# Side-Chain Swaps at the Interface of a Minibinder and a Maltose Acetyltransferase Domain Protein

The target was a maltose acetyltransferase domain-containing protein from Salinivibrio, and the binder was a 65-residue minibinder.

Target sequence: MTEFEKMQRGLPYCPADQELTLFRYAARRLCQQFNRLDPEDASSLNIVTTKLFAHIGDNVEIDAPFFCHYGMNIGIGSNVSVGPNCTILDGAHVSVGDNVSIGPTLGSIPRAIAYYR

Starting binder sequence: MSKEEIIKALEEIAKALRKIINAMMKIVQELKKTNPKKADELEIDAYLYYKVYMEVQEELEEAKQ

Folding the sequences together gives this model.
């Protein structure tokens, strides 16, 4: 059983594992791509978020900048709005349901709504 | 296709994906020495293959229920 498989099952795992480290760097690079894209380039933004997250529904708007650790632990439903400066430290499974707004208006930072599976 | 045939096919797919991922990670380690930009690209590719591997593992668990 790989360290990522242990993480997905809620078992003790080693975050320093080489495979997990590779995945964190890959996710960081995808976040960097997302954060550098033109905010009006909806198709390119969707390509990157589809690569990054375990799944993503319809009508999802995520404002840059966005950061996460793995991306593969994050599932996002439909009709979701994520304000800027959202960080999801997905060292375990994170599920964002349908019809959710995450993040404040500019000037405050409420915690992201996350559901453990 | 029978439930047992589906399970066998998913197991074969998972084995193939694991081999590909392991090979890509070895190549990444060598590329870091000579072509770091290419290594970064291949890291993202390995990440994407692992997402597919996890989807196959979920399908396999569901099929066994």
């Amino acid at each position: 059983m790989t360290e990522f498989e242990k993480m997905q099952r809620g078992l003790p795992y080693c975050p320093a594992d080489q495979e997990l480290t590779l995945f964190r760097y890959a996710a960081r690079r995808l976040c960097q791509q997302f954060n550098r894209l033109d905010p009006e380039d909806a198709s390119s933004l969707n390509i990157v978020t589809t690569k990054l997250f375990a799944h993503i529904g319809d009508n999802v708007e995520i404002d840059a900048p966005f950061f996460c650790h793995y991306g593969m632990n994050i599932g996002i439903g439909s009709n979701v709005s994520v304000g800027p400066n959202c960080t999801i430290l997905d060292g375990a499974h994170v599920s964002v349901g349908d019809n959710v707004s995450i993040g404040p208006t500019l000037g405050s930072i409420p915690r992201a709504i996350a559901y453990y599976r | 296709m029978s439930k047992e045939e589906i399970i066998k096919a998913l197991e074969e797919i998972a084995k193939a994906l694991r081999k590909i991922i392991n090979a890509m990670m070895k190549i990444v380690q060598e590329l870091k020495k000579t072509n770091p930009k290419k290594a970064d690209e291949l890291e993202i590719d390995a990440y994407l293959y692992y997402k597919v591997y996890m989807e196959v593992q979920e399908e396999l668990e569901e099929a066994k229920q």

The structures were computed, and each verdict on binding came from a model's predicted score for the interface, not from a measurement.

## Helix 1 beside the target's E5 and E19

The first design carried one swap, R18->Q, in helix 1 of the binder. In the template, which at this point was the starting binder, R18 formed salt bridges with two acidic target residues, E5 and E19. In silico, R18->Q should lower affinity for the target, so the template was kept. The model gave no trustworthy placement for this variant, and the contacts of Q18 could not be read. A likely reason for the decline is charge: glutamine is polar but neutral, and it cannot form a salt bridge with either glutamate.

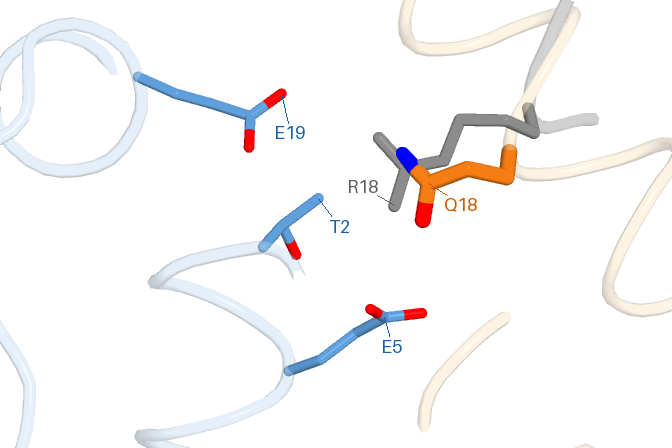
Close-up of R18->Q, with the old side chain in gray, the new one in orange and target residues T2, E5 and E19 in blue. Dashes in these pictures mark polar contacts in a single prediction; a bond that most other predictions lack is treated as absent in the text.

The second design paired the same swap with one in helix 2: R18->Q/Y53->Q. Binder residue Y53 made a hydrogen bond to the target's E5, the same glutamate that R18 engaged. The R18->Q/Y53->Q variant of the binder was predicted to lose affinity, and the template again stood. No dependable pose was available for either glutamine. Since R18->Q had already been predicted to weaken binding alone, the pair did not show what Y53->Q contributed.

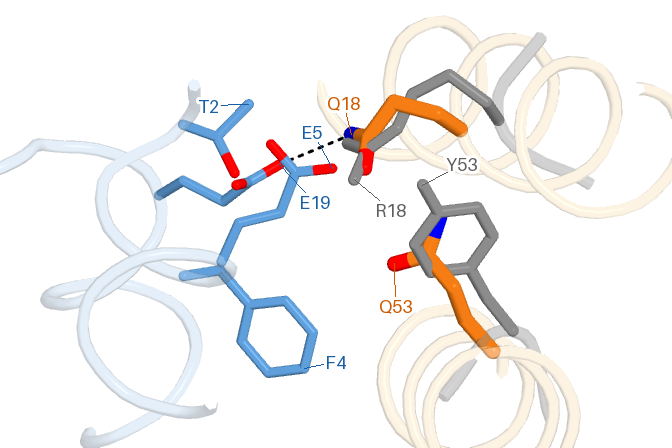
Close-up of R18->Q/Y53->Q, with target residues T2, F4, E5 and E19.

## K51 and the target's loop at T50 to F53

The next design changed K51->Y in helix 2. The binder's K51 reached the target where a helix gave way to a loop: its side chain hydrogen-bonded to the backbone of T50, K51 and F53, and it also packed against the target's own K51. Against the running best, K51->Y was modelled as the likely loser on binding, and it was not carried forward. The tyrosine could not be placed with confidence. Lysine is long, flexible and charged at its tip, and the rigid ring of tyrosine probably could not replace it among those backbone groups.

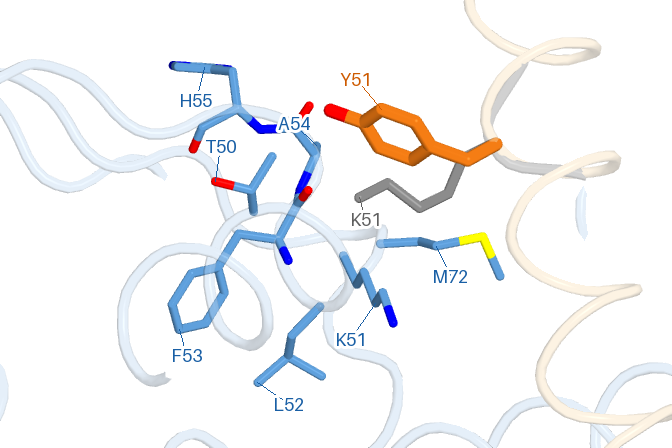
Close-up of K51->Y, laid onto the earlier design's pose, with target residues T50, K51, L52, F53, A54, H55 and M72.

## The end of helix 2 beside T2, F4 and E5

Further along helix 2, the next design made the swap Q57->K. In the template, Q57 had no steady contact with the target. Per the model, Q57->K probably boosts affinity for the target, and the variant became the new template. K57 formed a salt bridge with the target's E5, while the neighboring M54 lost its packing against Q8. The gain may well reflect the pairing of a positive side chain with a negative one where the template had used neither.

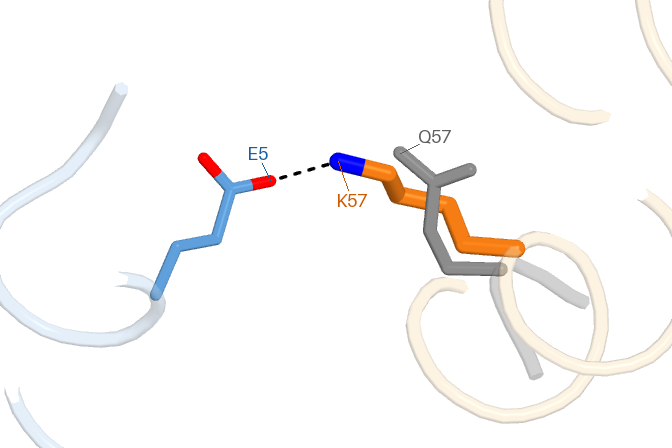
Close-up of Q57->K, with target residue E5.

The following design, built on the K57 template, joined two swaps: Y50->N/M54->L. The binder's Y50 hydrogen-bonded to T2 and packed against F4, F23 and M72 of the target, and M54 packed against F4. The computed affinity annotation for Y50->N/M54->L was an improvement over the running best, and both swaps were carried forward. N50 kept F23 and M72 but gave up T2 and F4, whereas L54 held F4 and added Q8. Nearby, R18 now packed against T2, Y47 against A27 and Y53 against E5. The smaller asparagine may have left room for these neighbors to settle, but the two swaps were never tested apart.

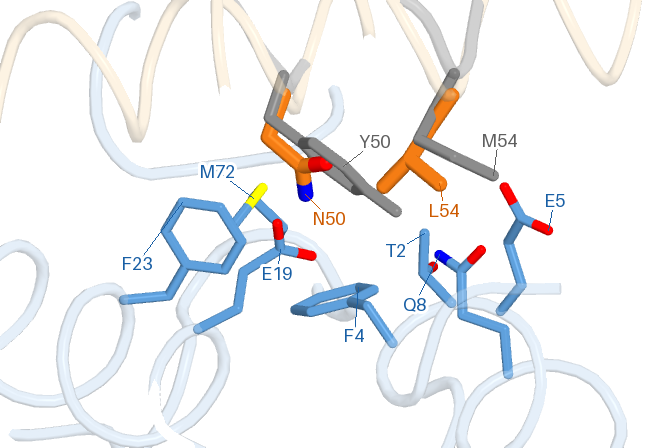
Close-up of Y50->N/M54->L, with target residues T2, F4, E5, Q8, E19, F23 and M72.

The next design returned to helix 1 with R18->D. In the new template, R18 packed against T2 and formed a salt bridge with E19 of the target. R18->D was expected to weaken binding by a wide margin, and the template was retained. The variant had no reliable pose. Reversing the charge probably set an aspartate against the target's glutamates, a harsher change than the neutral glutamine tried earlier.

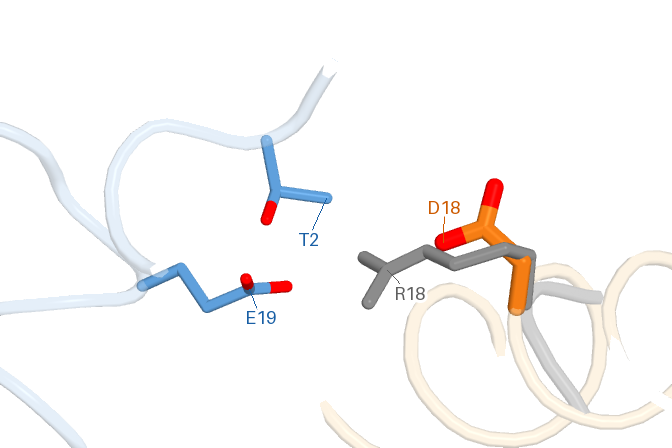
Close-up of R18->D, laid onto the earlier design's pose, with target residues T2 and E19.

The design after that made the swap L54->K. The binder's L54 packed against the target's F4 and Q8. In silico, L54->K should lower affinity for the target, and by a large amount, so leucine stayed. Where the lysine would sit could not be modelled with confidence. A charged side chain is a poor partner for the ring of F4, which probably accounts for much of the drop.

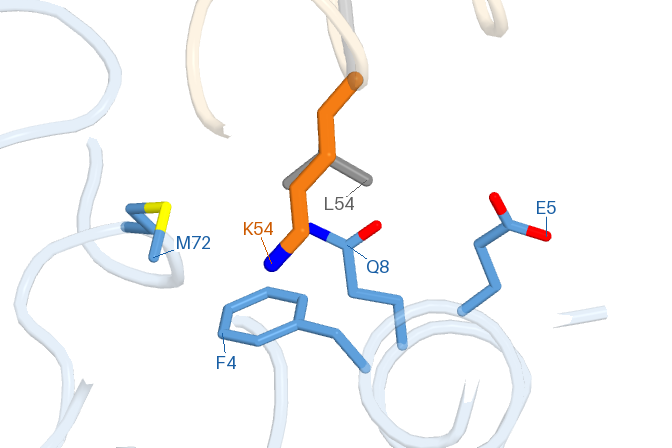
Close-up of L54->K, laid onto the earlier design's pose, with target residues F4, E5, Q8 and M72.

## Contacts with R29, K51 and E19 of the target

The next design combined D40->K/L48->I, both in helix 2. The binder's D40 packed against the target's R29 and formed a salt bridge with it, while L48 packed against the target's K51. The D40->K/L48->I variant of the binder was predicted to lose affinity heavily, and neither swap was kept. No usable pose was returned. A lysine at position 40 would face R29 with like charge, which probably hurt, though the share due to L48->I remained unknown.

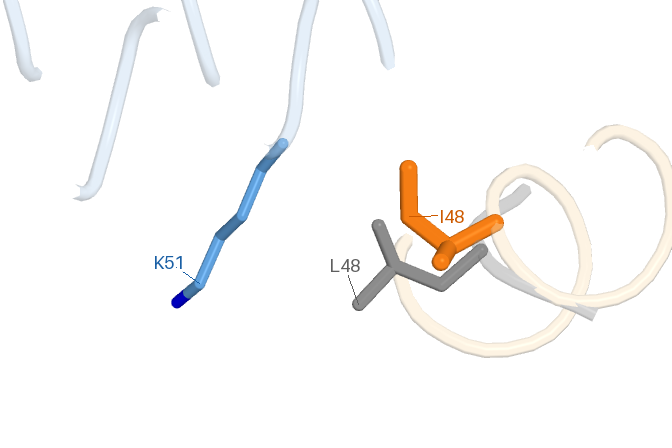
Close-up of L48->I, laid onto the earlier design's pose, with target residue K51.

Helix 1 was changed again in the next design, by I21->K. The template's I21 made only marginal contact with the target's E19. Against the running best, I21->K was modelled as a likely and heavy loss on binding, and the template did not change. Here the contacts could be read: K21 formed a salt bridge with E19, R18 moved its salt bridge from E19 to E5 and lost T2, M25 lost Q18, and N50 gained F4. The new lysine thus seemed to displace R18 from E19 rather than add to it, although these exchanges alone do not explain so large a drop.

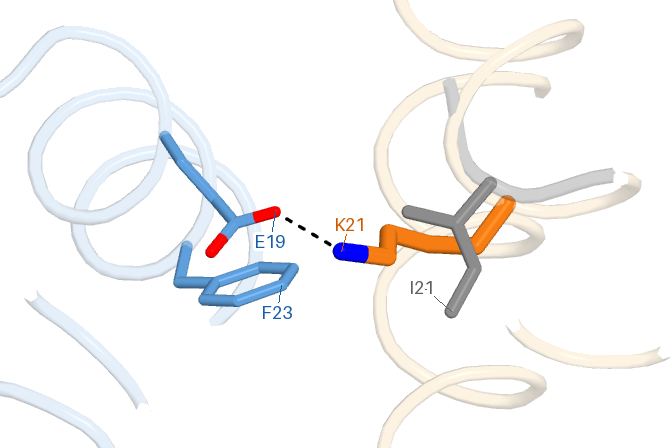
Close-up of I21->K, with target residues E19 and F23.

## L54 and its neighbors on helix 2

The next design made two swaps side by side, L54->F/E55->M. L54 packed against the target's F4 and Q8, and E55 had no steady contact with the target. Per the model, L54->F/E55->M probably lowers affinity for the target, so neither was adopted. F54 packed against the same two residues, and M55 still touched nothing steadily. The listed contacts therefore do not explain the decline, nor do they say which swap caused it.

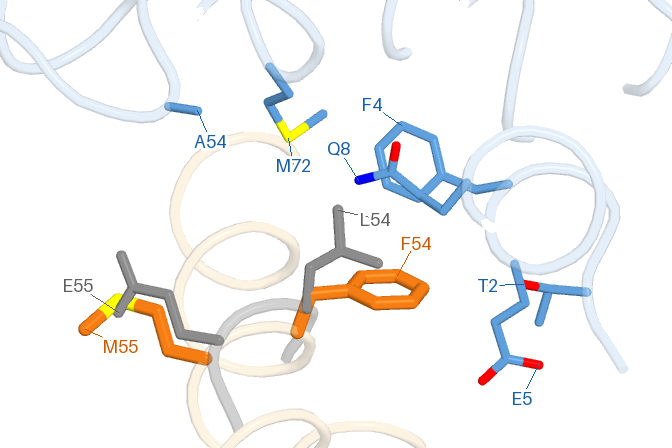
Close-up of L54->F/E55->M, with target residues T2, F4, E5, Q8, A54 and M72.

Two neighbors of the target's E5 were then changed together, as Y53->R/K57->P. Y53 hydrogen-bonded to E5 and packed against it, and K57 also packed against E5. The computed affinity annotation for Y53->R/K57->P was a steep decline from the running best, and the template was left alone. R53 formed a salt bridge with E5, N50 gained F4 and L54 gained M72. On the other side, P57 made no steady contact, R18 lost T2, and the binder's E61 lost its salt bridge with the target's R9. Proline commonly disrupts a helix, so it may have disturbed this end of helix 2, but the pair was not separated.

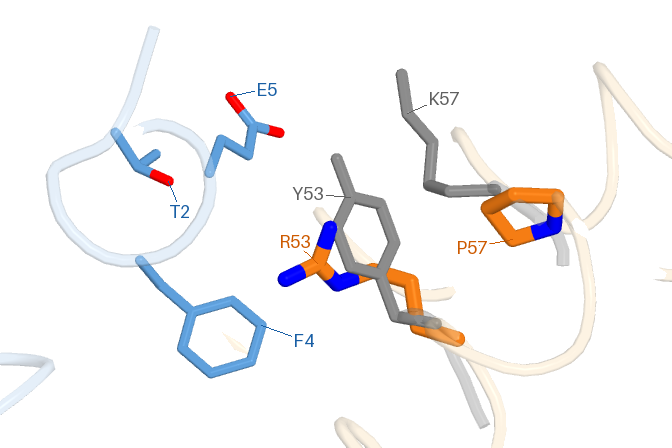
Close-up of Y53->R/K57->P, with target residues T2, F4 and E5.

The next design paired L48->V/L54->R. L48 packed against the target's K51, and L54 against F4 and Q8. L48->V/L54->R was expected to weaken binding severely, and both leucines remained in the template. V48 kept its packing against K51. R54 kept F4 and Q8 and even added hydrogen bonds to Q8, to H93 and to the backbone of M72, while R18 lost T2, M25 lost Q18 and Y53 lost its packing against E5. More contacts at position 54 thus did not bring a better prediction. The cost of placing a charged group beside F4 may have outweighed them.

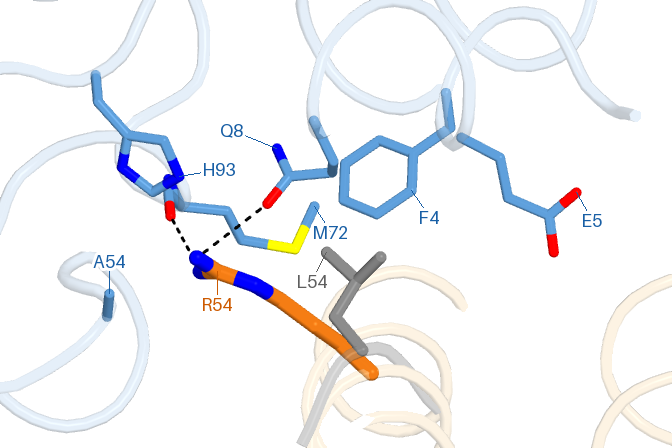
Close-up of L54->R, with target residues F4, E5, Q8, A54, M72 and H93.

## The Y47 and K51 contacts around M72

K51 was tested a second time with K51->T. In this template the binder's K51 still hydrogen-bonded to the backbone of T50, K51 and F53, and it packed against the target's K51 and M72. In silico, K51->T should lower affinity for the target, again by a large amount, and lysine was kept. The threonine had no credible placement. It is much shorter than lysine and uncharged, so it probably could not reach the same backbone groups.

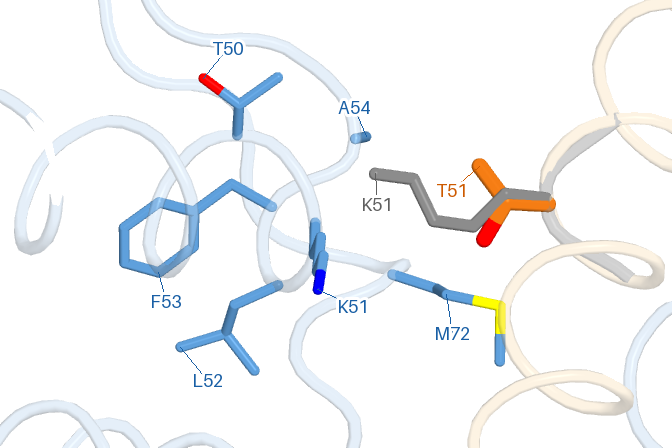
Close-up of K51->T, laid onto the earlier design's pose, with target residues T50, K51, L52, F53, A54 and M72.

The following design changed Y47->S/L48->R. Y47 had the widest set of contacts in the binder: it packed against F23, A26, A27, L30, L52 and M72 of the target, and its side chain hydrogen-bonded to the backbone of L52, Y70 and M72. L48 packed against the target's K51. The Y47->S/L48->R variant of the binder was predicted to lose affinity by a wide margin, and it was set aside. No sound pose was obtained. Serine is too small to fill the space of a tyrosine, and an arginine near K51 would bring like charges together; either could have contributed.

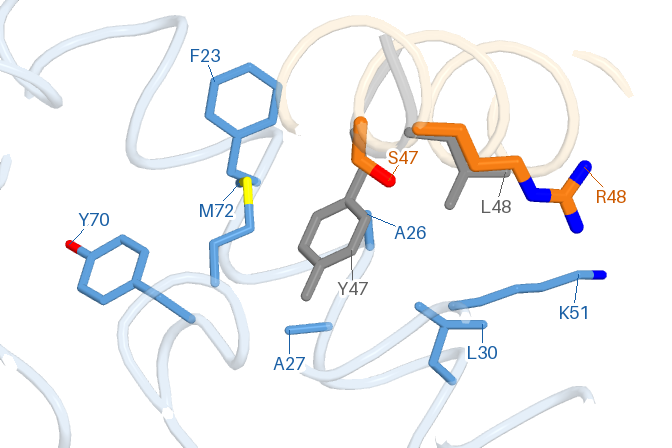
Close-up of Y47->S/L48->R, laid onto the earlier design's pose, with target residues F23, A26, A27, L30, K51, Y70 and M72.

The next design made a gentler change at the same position, Y47->F, which removed only the hydroxyl group. The template residue had the same packing and hydrogen bonds as before. Against the running best, Y47->F was modelled as a likely tie on binding, and tyrosine stayed in the template. F47 kept all six packing partners and added Y70, but the hydrogen bonds to the backbone were gone. The aromatic ring therefore seemed to matter more than the hydroxyl.

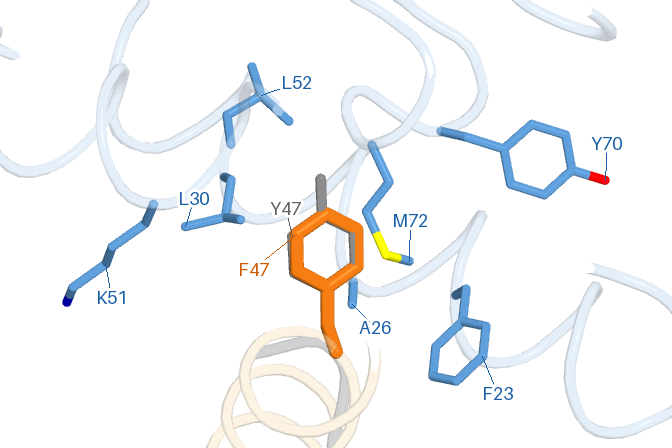
Close-up of Y47->F, with target residues F23, A26, L30, K51, L52, Y70 and M72.

## The start of helix 2 beside L22, Y25 and R29

The next design joined D40->E/E55->Y. D40 packed against the target's R29 and formed a salt bridge with it, and E55 had no steady contact. Per the model, D40->E/E55->Y probably does not alter affinity for the target, and the template was unchanged. E40 preserved both interactions with R29, and Y55 found no steady partner. The retained negative charge at position 40 fits the flat result.

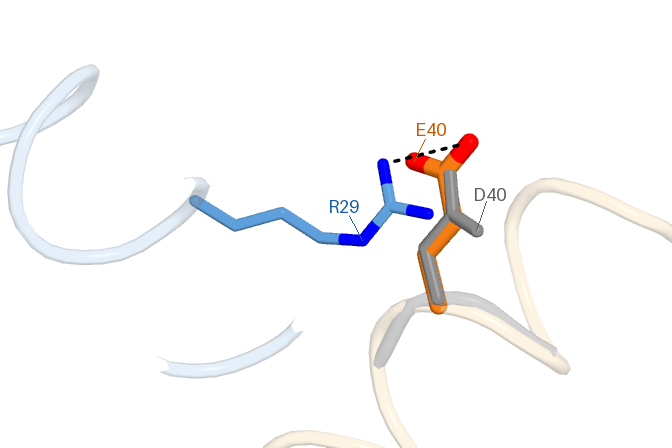
Close-up of D40->E, with target residue R29.

A swap on each helix followed, N22->K/E43->M. N22 brushed the target's E19 only lightly, while E43 packed against L22 and formed a salt bridge with R29. The computed affinity annotation for N22->K/E43->M was an improvement over the running best, and both swaps entered the template. K22 still made only slight contact with E19. M43 gave up the salt bridge but packed against L22, Y25 and A26. Broader nonpolar packing may have repaid the lost charge pair, though the part played by N22->K was not isolated.

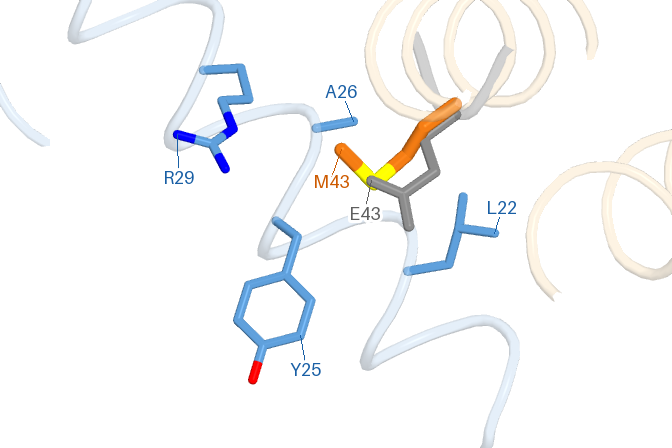
Close-up of E43->M, with target residues L22, Y25, A26 and R29.

The next design tested M43->L/E55->D. M43 packed against L22, Y25 and A26 of the target, and E55 made only a faint contact with A54. M43->L/E55->D was expected to leave binding as it was, so the template was not replaced. L43 packed against the same three residues, and D55 had no steady contact. Elsewhere, Q29 gained L22, while N50 and Y53 gained F4; R18 lost T2, M25 lost E19 and K51 lost M72. Leucine and methionine are both nonpolar and similar in size, which suits the unchanged prediction.

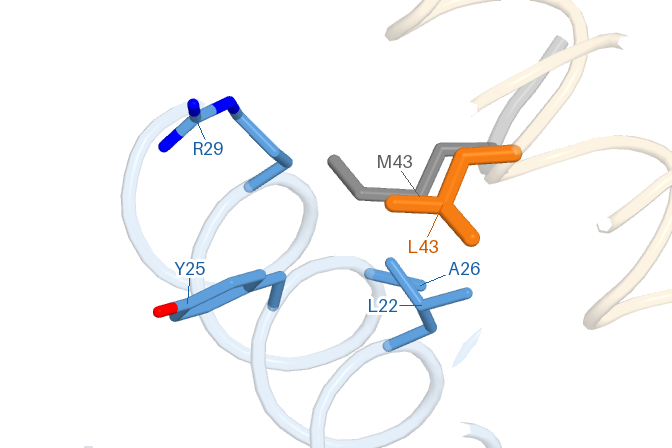
Close-up of M43->L, with target residues L22, Y25, A26 and R29.

The best design overall was therefore the one that introduced N22->K/E43->M on top of Q57->K and Y50->N/M54->L. It was predicted to bind far better than the starting binder, with a confidently modelled interface.

Final binder sequence: MSKEEIIKALEEIAKALRKIIKAMMKIVQELKKTNPKKADELMIDAYLYNKVYLEVKEELEEAKQ

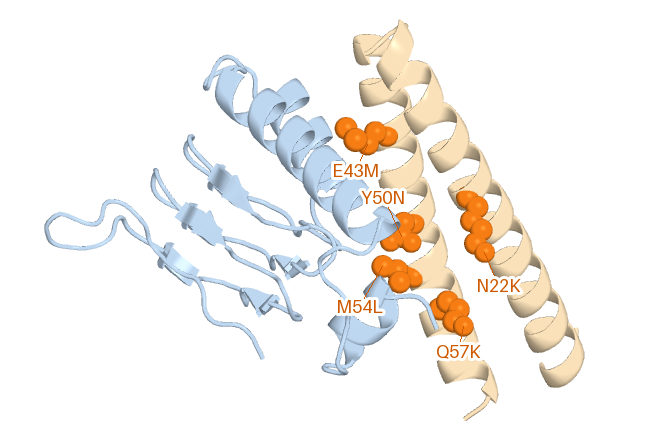
The whole final complex, with the target in pale blue, the binder in pale orange and the side chains that differ from the start as orange spheres.

## What this target wants from a binder

The predictions favored a binder whose second helix carried most of the interface, with R18 supporting it from the first. Position 47 called for a large aromatic side chain to sit among F23, A26, A27, L30, L52 and M72 of the target; tyrosine and phenylalanine were predicted to serve equally well. Position 51 called for lysine, since neither tyrosine nor threonine was a predicted substitute. Position 43 accepted methionine or leucine against L22, Y25 and A26.

Charge had to match the target locally. Position 18 favored arginine near E5 and E19, and position 57 favored lysine near E5. Position 40 favored an acid opposite R29: glutamate did as well as aspartate in the predictions, while the heavy loss with lysine came alongside L48->I. At position 54, leucine beside F4 and Q8 was the safest choice. Lysine alone was predicted to be much worse, and arginine and phenylalanine also fared badly, though each came with a second swap.

Some positions stayed uncertain. L48, N50 and Y53 were changed only in company, so their own preferences were not settled. Position 55 had little contact with the target, and none of its swaps was tested alone.

The predictions advised against neutralizing or reversing R18, placing lysine at position 21, or putting a charge at position 54. They also warned against judging a swap by its new contacts alone, since I21->K and L48->V/L54->R both gained polar contacts and were still predicted to bind far less well.